The target is a YbaB/EbfC family nucleoid-associated protein from a Saprospiraceae bacterium.

Target sequence: MFGDLMGNLEEQQAVMQEKLKQITVEETMEGIKITGNATKQITNISIAKDLTINYDSEMLEDLLLTCFNRYIIKVQKIEAEESQKLMQSILPPGFGDMFK

Starting minibinder: SRESWRRLLRILRRDDEAARRDFLRELREADVSPEQAIFLLLVMYVYGAPDFAREVLDELDLGEEYDELGDEGLERLYDFFARNRAGLDAVANA

All structures and binding effects described here are model predictions, and experiments might show something different.

The first candidate carried Glu35Val, in the binder's third helix, where the glutamate had only grazed target Phe2 and Leu5. Predicted binding was stronger, and this became the incumbent. Valine kept those light contacts and just reached target Pro92, while binder Glu68 gained hydrogen bonds to the target's N-terminal backbone. A small nonpolar residue probably suited these greasy neighbors better than a charge did.

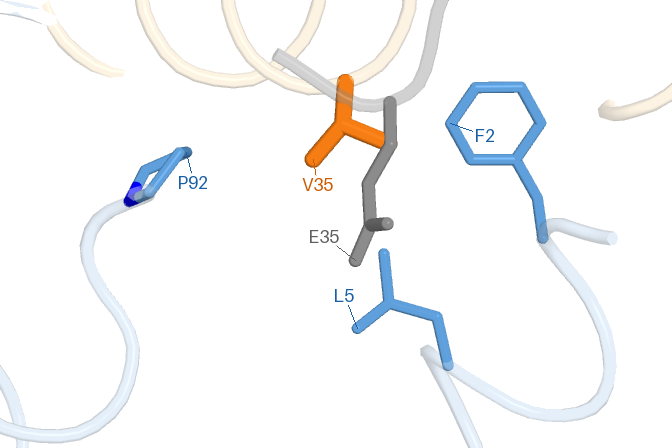
Glu35Val beside target Phe2, Leu5 and Pro92, with the old side chain gray, the new one orange and target residues blue. Each close-up shows one of several predicted models, with close polar atoms joined by dashes; the description keeps to bonds found in a majority of the models.

Leu88Met changed a sixth-helix residue that rested against target Met87. The candidate ranked worse, so leucine stayed. Methionine reached the same partner, but binder Trp5 lost target Leu91 amid other rearrangements. The more flexible chain may have held this patch less firmly.

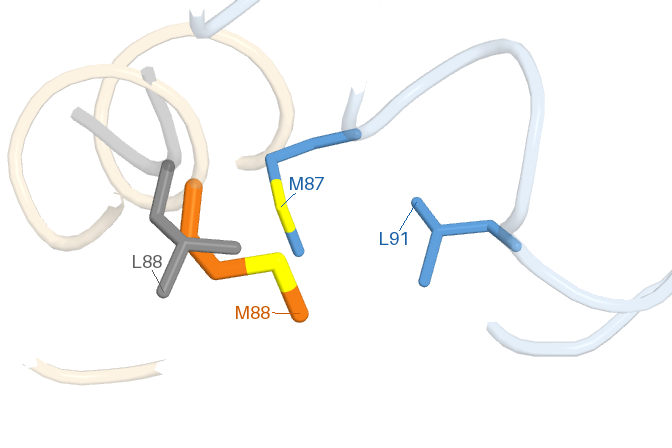
Leu88Met with target Met87 and Leu91.

Further along that helix, Val91Ile replaced a valine touching target Gln88. Predicted affinity was higher, and the substitution was kept. Isoleucine contacted target Gln84 and Met87 as well as Gln88. Its extra carbon plausibly covered more of the target helix, outweighing some contacts lost near the target's C-terminal tail.

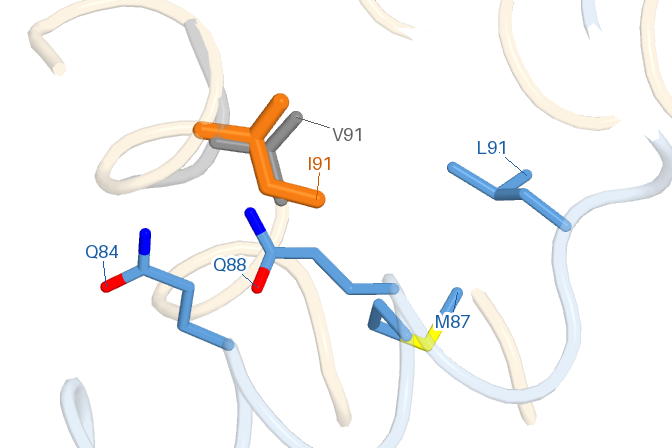
Val91Ile with target Gln84, Met87, Gln88 and Leu91.

Next came Glu3Arg/Ser4Ala/Gln36Glu. In the binder's first helix, Glu3 had no steady partner and Ser4 touched target Phe95. Gln36, in the third, lay against target Pro92 and Phe95 and hydrogen-bonded to the backbone of Pro93 and Gly94. The trio ranked better and became the incumbent. Arg3 brushed target Phe99, Ala4 met both Phe95 and Phe99, and Glu36 kept the nonpolar contacts while bonding instead to the Gly96 backbone. The tail may have settled more snugly, though no single substitution could be credited.

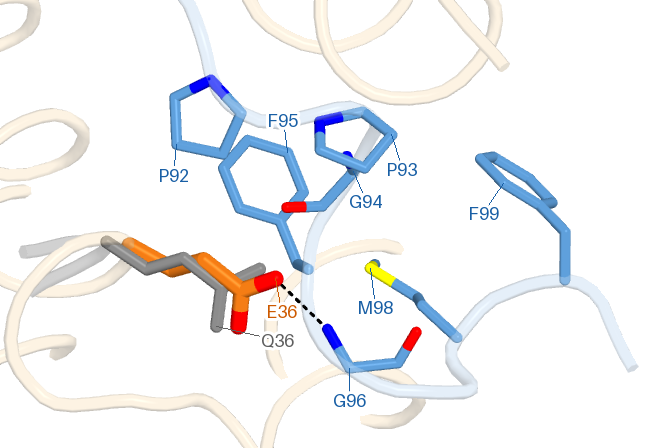
Gln36Glu with the target's tail, including Pro92, Phe95 and Gly96.

In Ala30Tyr/Arg76Pro/Ala90Lys, the outgoing alanines had touched target Met98 and Gln84, respectively, while Arg76 had contacted target Met6 and formed a salt bridge with Glu10. Predicted binding was much weaker, and the set was dropped. Tyr30 added target Asp97 and Lys90 added Ala80 and Glu81, but the salt bridge vanished and the binder shifted. Proline inside a helix was a natural suspect, since it cannot donate a backbone hydrogen bond, but it was not tested alone.

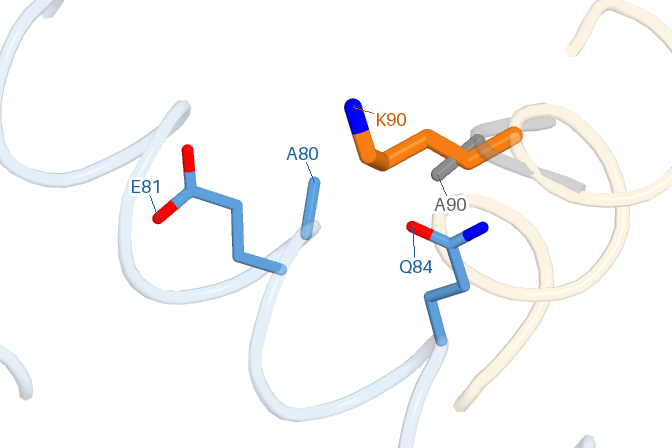
Ala90Lys with target Ala80, Glu81 and Gln84.

Val35Ala/Phe81Leu/Asn84Leu followed. Binder Val35 had skimmed target Phe2, Phe81 and Asn84 had both leaned on target Met87, and Asn84 had also hydrogen-bonded to target Gln13 and Ser83. This candidate ranked far worse and was discarded. No reliable complex emerged, leaving no new contacts to inspect. Leucine cannot make asparagine's side-chain hydrogen bonds, and the other two residues became smaller, so several losses may have combined.

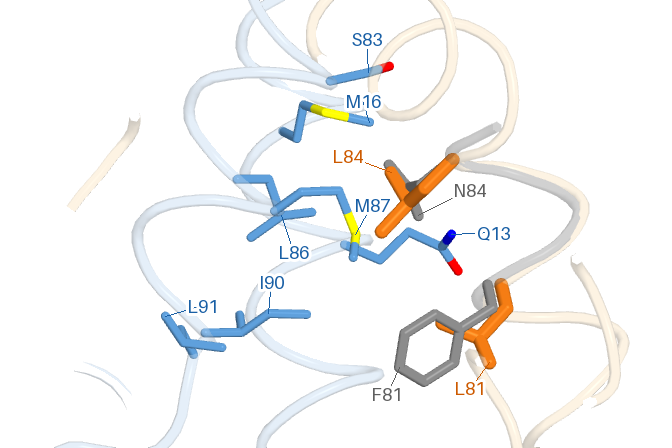
Asn84Leu and Phe81Leu near target Gln13, Ser83 and Met87.

Leu40Lys altered a third-helix leucine that sat against target Phe95. The substitution was expected to hurt badly, and the incumbent stood. In a shifted complex, lysine left Phe95 for target Met98 and Phe99, and binder Ala4 lost Phe95 too. A charge was probably unwelcome in this hydrophobic site.

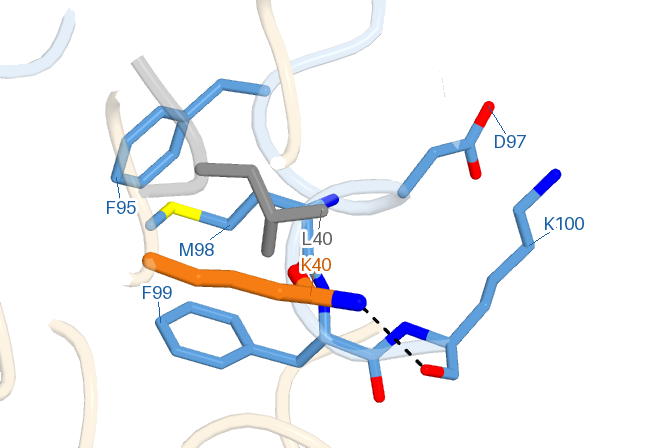
Leu40Lys with target Phe95, Met98 and Phe99.

Leu40Phe put an aromatic ring in place of the same leucine beside target Phe95. Predicted affinity was far lower, so leucine again remained. The ring touched target Phe95 and Met98, but binder Trp5 and Phe23 both lost Phe95, and Trp5 lost its hydrogen bond to the target's Pro92 backbone. Together, the two variants suggested that this site needed leucine's size and shape as well as its hydrophobicity.

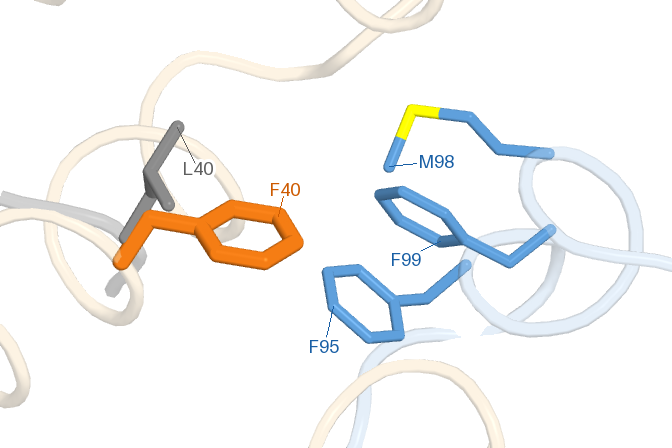
Leu40Phe with target Phe95, Met98 and Phe99.

In the second helix, Phe23Leu replaced a ring contacting target Phe95 and Met98. Predicted binding was essentially unchanged, and the substitution was not adopted. Leucine only grazed Met98, but binder Leu8 picked up Phe95, which may have compensated.

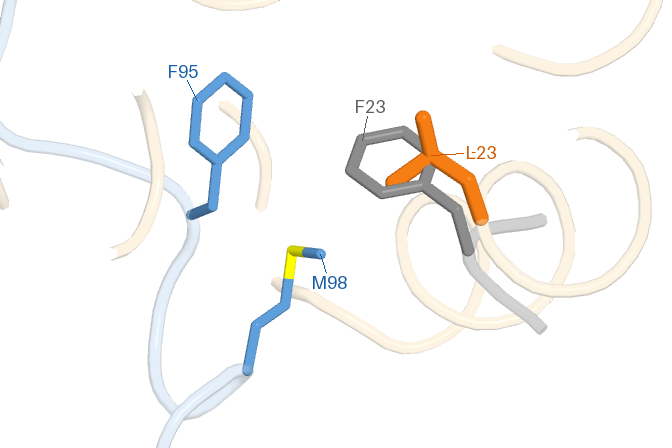
Phe23Leu with target Phe95 and Met98.

Arg2Tyr changed a first-helix residue that lay along target Gln88 and hydrogen-bonded to its backbone. The candidate ranked about level with the incumbent, which stayed. Tyrosine preserved both interactions and added target Leu91 and Pro93. The contacts did not explain why this wider reach brought no gain.

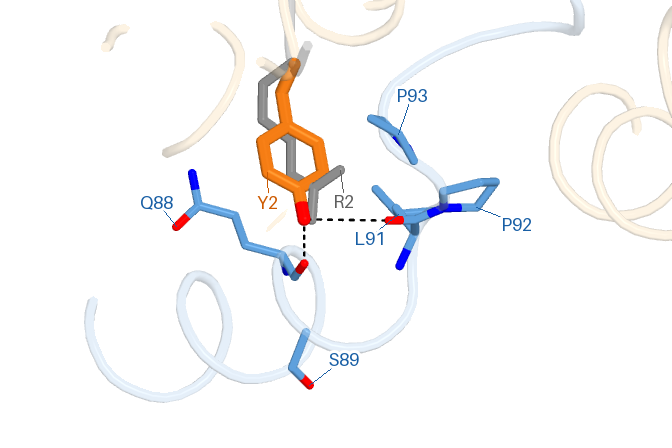
Arg2Tyr with target Gln88, Leu91 and Pro93.

Glu68Phe, in the fifth helix, removed a glutamate in faint contact with target Met1 and Phe2. Predicted binding was far weaker, and it was rejected. The new ring met Phe2, but the binder moved, with its Arg2 losing target Gln88 and its Ala4 losing Phe95 and Phe99. Accommodating the ring may have pulled the rest of the interface out of alignment.

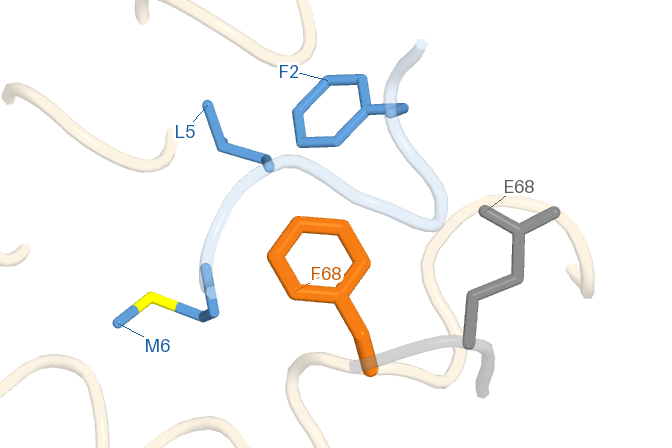
Glu68Phe with target Phe2, Leu5 and Met6, the old binder overlaid on the new pose.

Nearby, Tyr66Asn replaced a residue with no lasting target contact. It ranked much worse and was not retained. Asparagine found no partner either, yet the binder shifted and its first helix lost contacts with target Gln88, Pro92 and Phe95. Tyrosine may have supported the binder's own fold, although the interface contacts could not establish that.

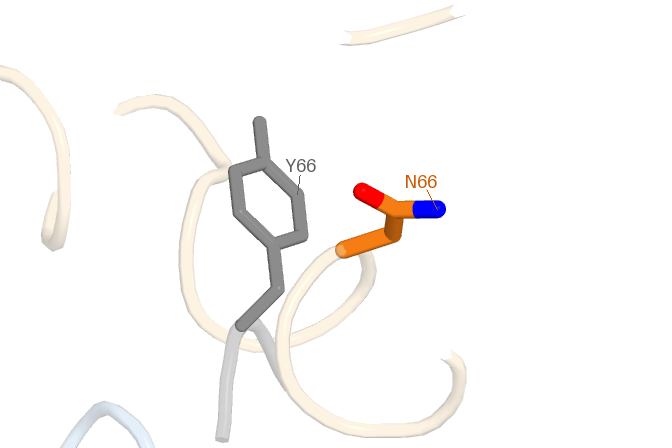
Tyr66Asn, the old binder overlaid on the new pose, with no target residue near enough to draw.

Arg3Phe/Glu68Met/Ile91Pro combined two lightly engaged positions, Arg3 near target Phe99 and Glu68 near target Met1 and Phe2, with Ile91, which touched target Gln88. The combination was expected to hurt severely and was set aside. The binder could not be placed with confidence. Proline may have disturbed the end of the sixth helix, but the other substitutions could also have contributed.

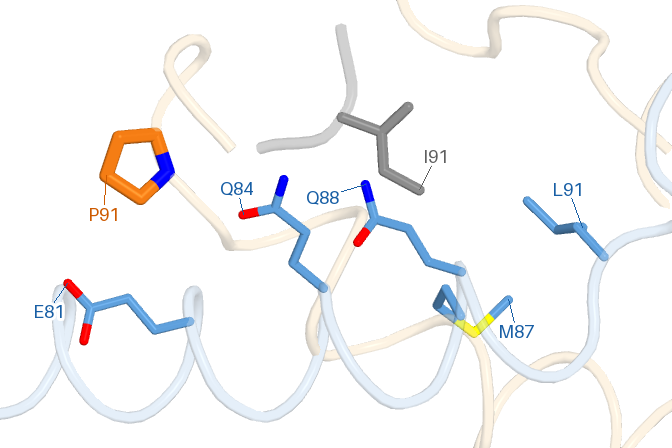
Ile91Pro near target Gln84, Met87 and Gln88, the variant overlaid on the earlier design's pose.

Arg3Met/Glu65Val/Asn84Met changed the arginine near target Phe99, a glutamate against target Phe2, and the asparagine bonded to target Gln13 and Ser83. Predicted affinity was much lower, leaving the incumbent in place. Binder Met3 had no stable partner and Val65 kept Phe2. Met84 spread across target Gln13, Met16, Ser83, Leu86 and Met87, but made no hydrogen bonds to them. Both candidates lacking Asn84 fared poorly, which suggested those bonds mattered, though neither isolated the position.

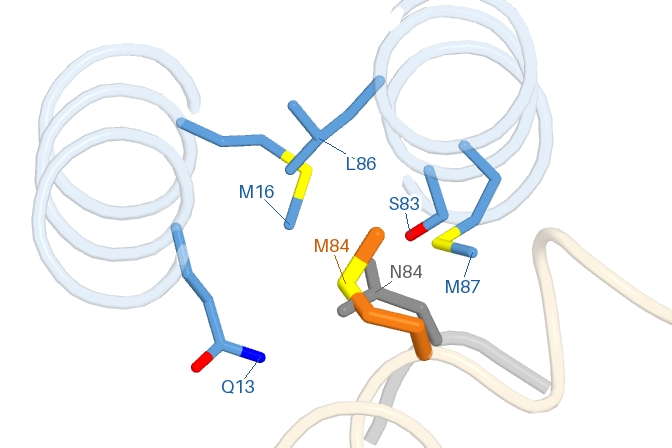
Asn84Met with target Gln13, Met16, Ser83, Leu86 and Met87.

With Ala30Gln/Glu65Ser/Ile91Phe, the original residues had touched target Met98, Phe2 and Gln88, respectively. The design ranked far worse and was not carried forward. All three contacts survived and Phe91 added target Leu91, but binder Arg2 lost target Gln88 and Trp5 lost Pro92. The larger ring might have crowded the first helix, although the cause could not be separated from the accompanying changes.

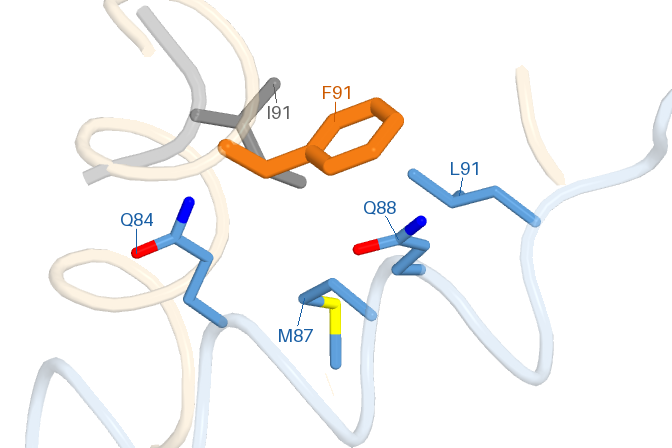
Ile91Phe with target Gln84, Met87, Gln88 and Leu91.

Ala4Met/Phe39Asp/Phe81Ile replaced three nonpolar residues: Ala4 against target Phe95 and Phe99, Phe39 against target Leu5 and Pro92, and Phe81 against target Met87. Predicted binding was weaker, and the incumbent held. In the displaced complex, binder Met4 and Ile81 had no steady partners, and Asp39 retained only Pro92. Lost hydrophobic coverage was a likely explanation, with the blame unresolved among the three.

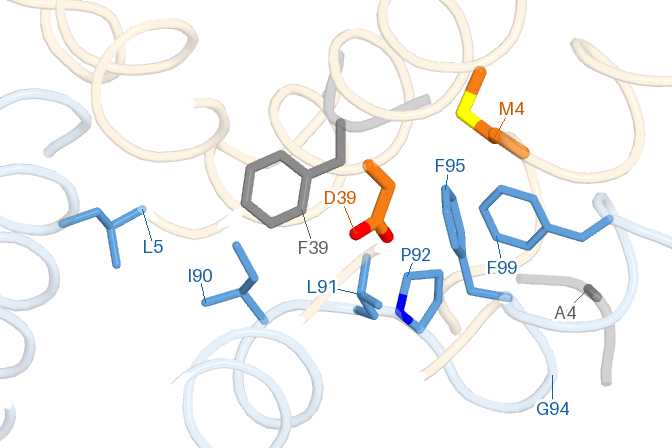
Phe39Asp and Ala4Met with target Leu5, Pro92, Phe95 and Phe99.

The best design overall therefore carried Glu3Arg/Ser4Ala/Glu35Val/Gln36Glu/Val91Ile. It ranked far better than the start, with a confidently predicted interface.

Final sequence: SRRAWRRLLRILRRDDEAARRDFLRELREADVSPVEAIFLLLVMYVYGAPDFAREVLDELDLGEEYDELGDEGLERLYDFFARNRAGLDAIANA

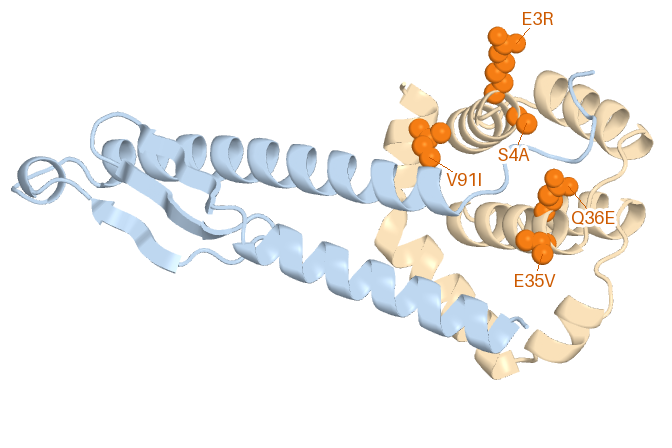
The final complex, with the target pale blue, the binder pale orange and side chains that differ from the start as orange spheres.

The predictions favored a binder that gave the target's largely hydrophobic surface closely fitting nonpolar partners. Around the target's tail, from Pro92 to Phe99, these were binder Ala4, Trp5, Phe23, Phe39 and Leu40, with Trp5 and Glu36 also bonding to the target backbone. Position 40 preferred leucine to lysine or phenylalanine, whereas position 23 tolerated leucine and position 2 tolerated tyrosine. Near target Phe2 and Leu5, valine was favored over glutamate at binder position 35.

Along the target helix bearing Met87, the predictions favored binder Leu88 over methionine and Ile91 over valine. Binder Phe80 and Phe81 supplied aromatic surface, Asn84 hydrogen-bonded to target Gln13 and Ser83, and Arg76 paired with target Glu10, though none of these four was tested alone. The changes to avoid, on the models' evidence, were charge or extra bulk at position 40, phenylalanine at 68, asparagine in place of Tyr66 and, less certainly, proline in the sixth helix or loss of its polar contacts. Added local contacts were no guarantee of stronger predicted binding, especially when the first helix lost its hold on the target's tail.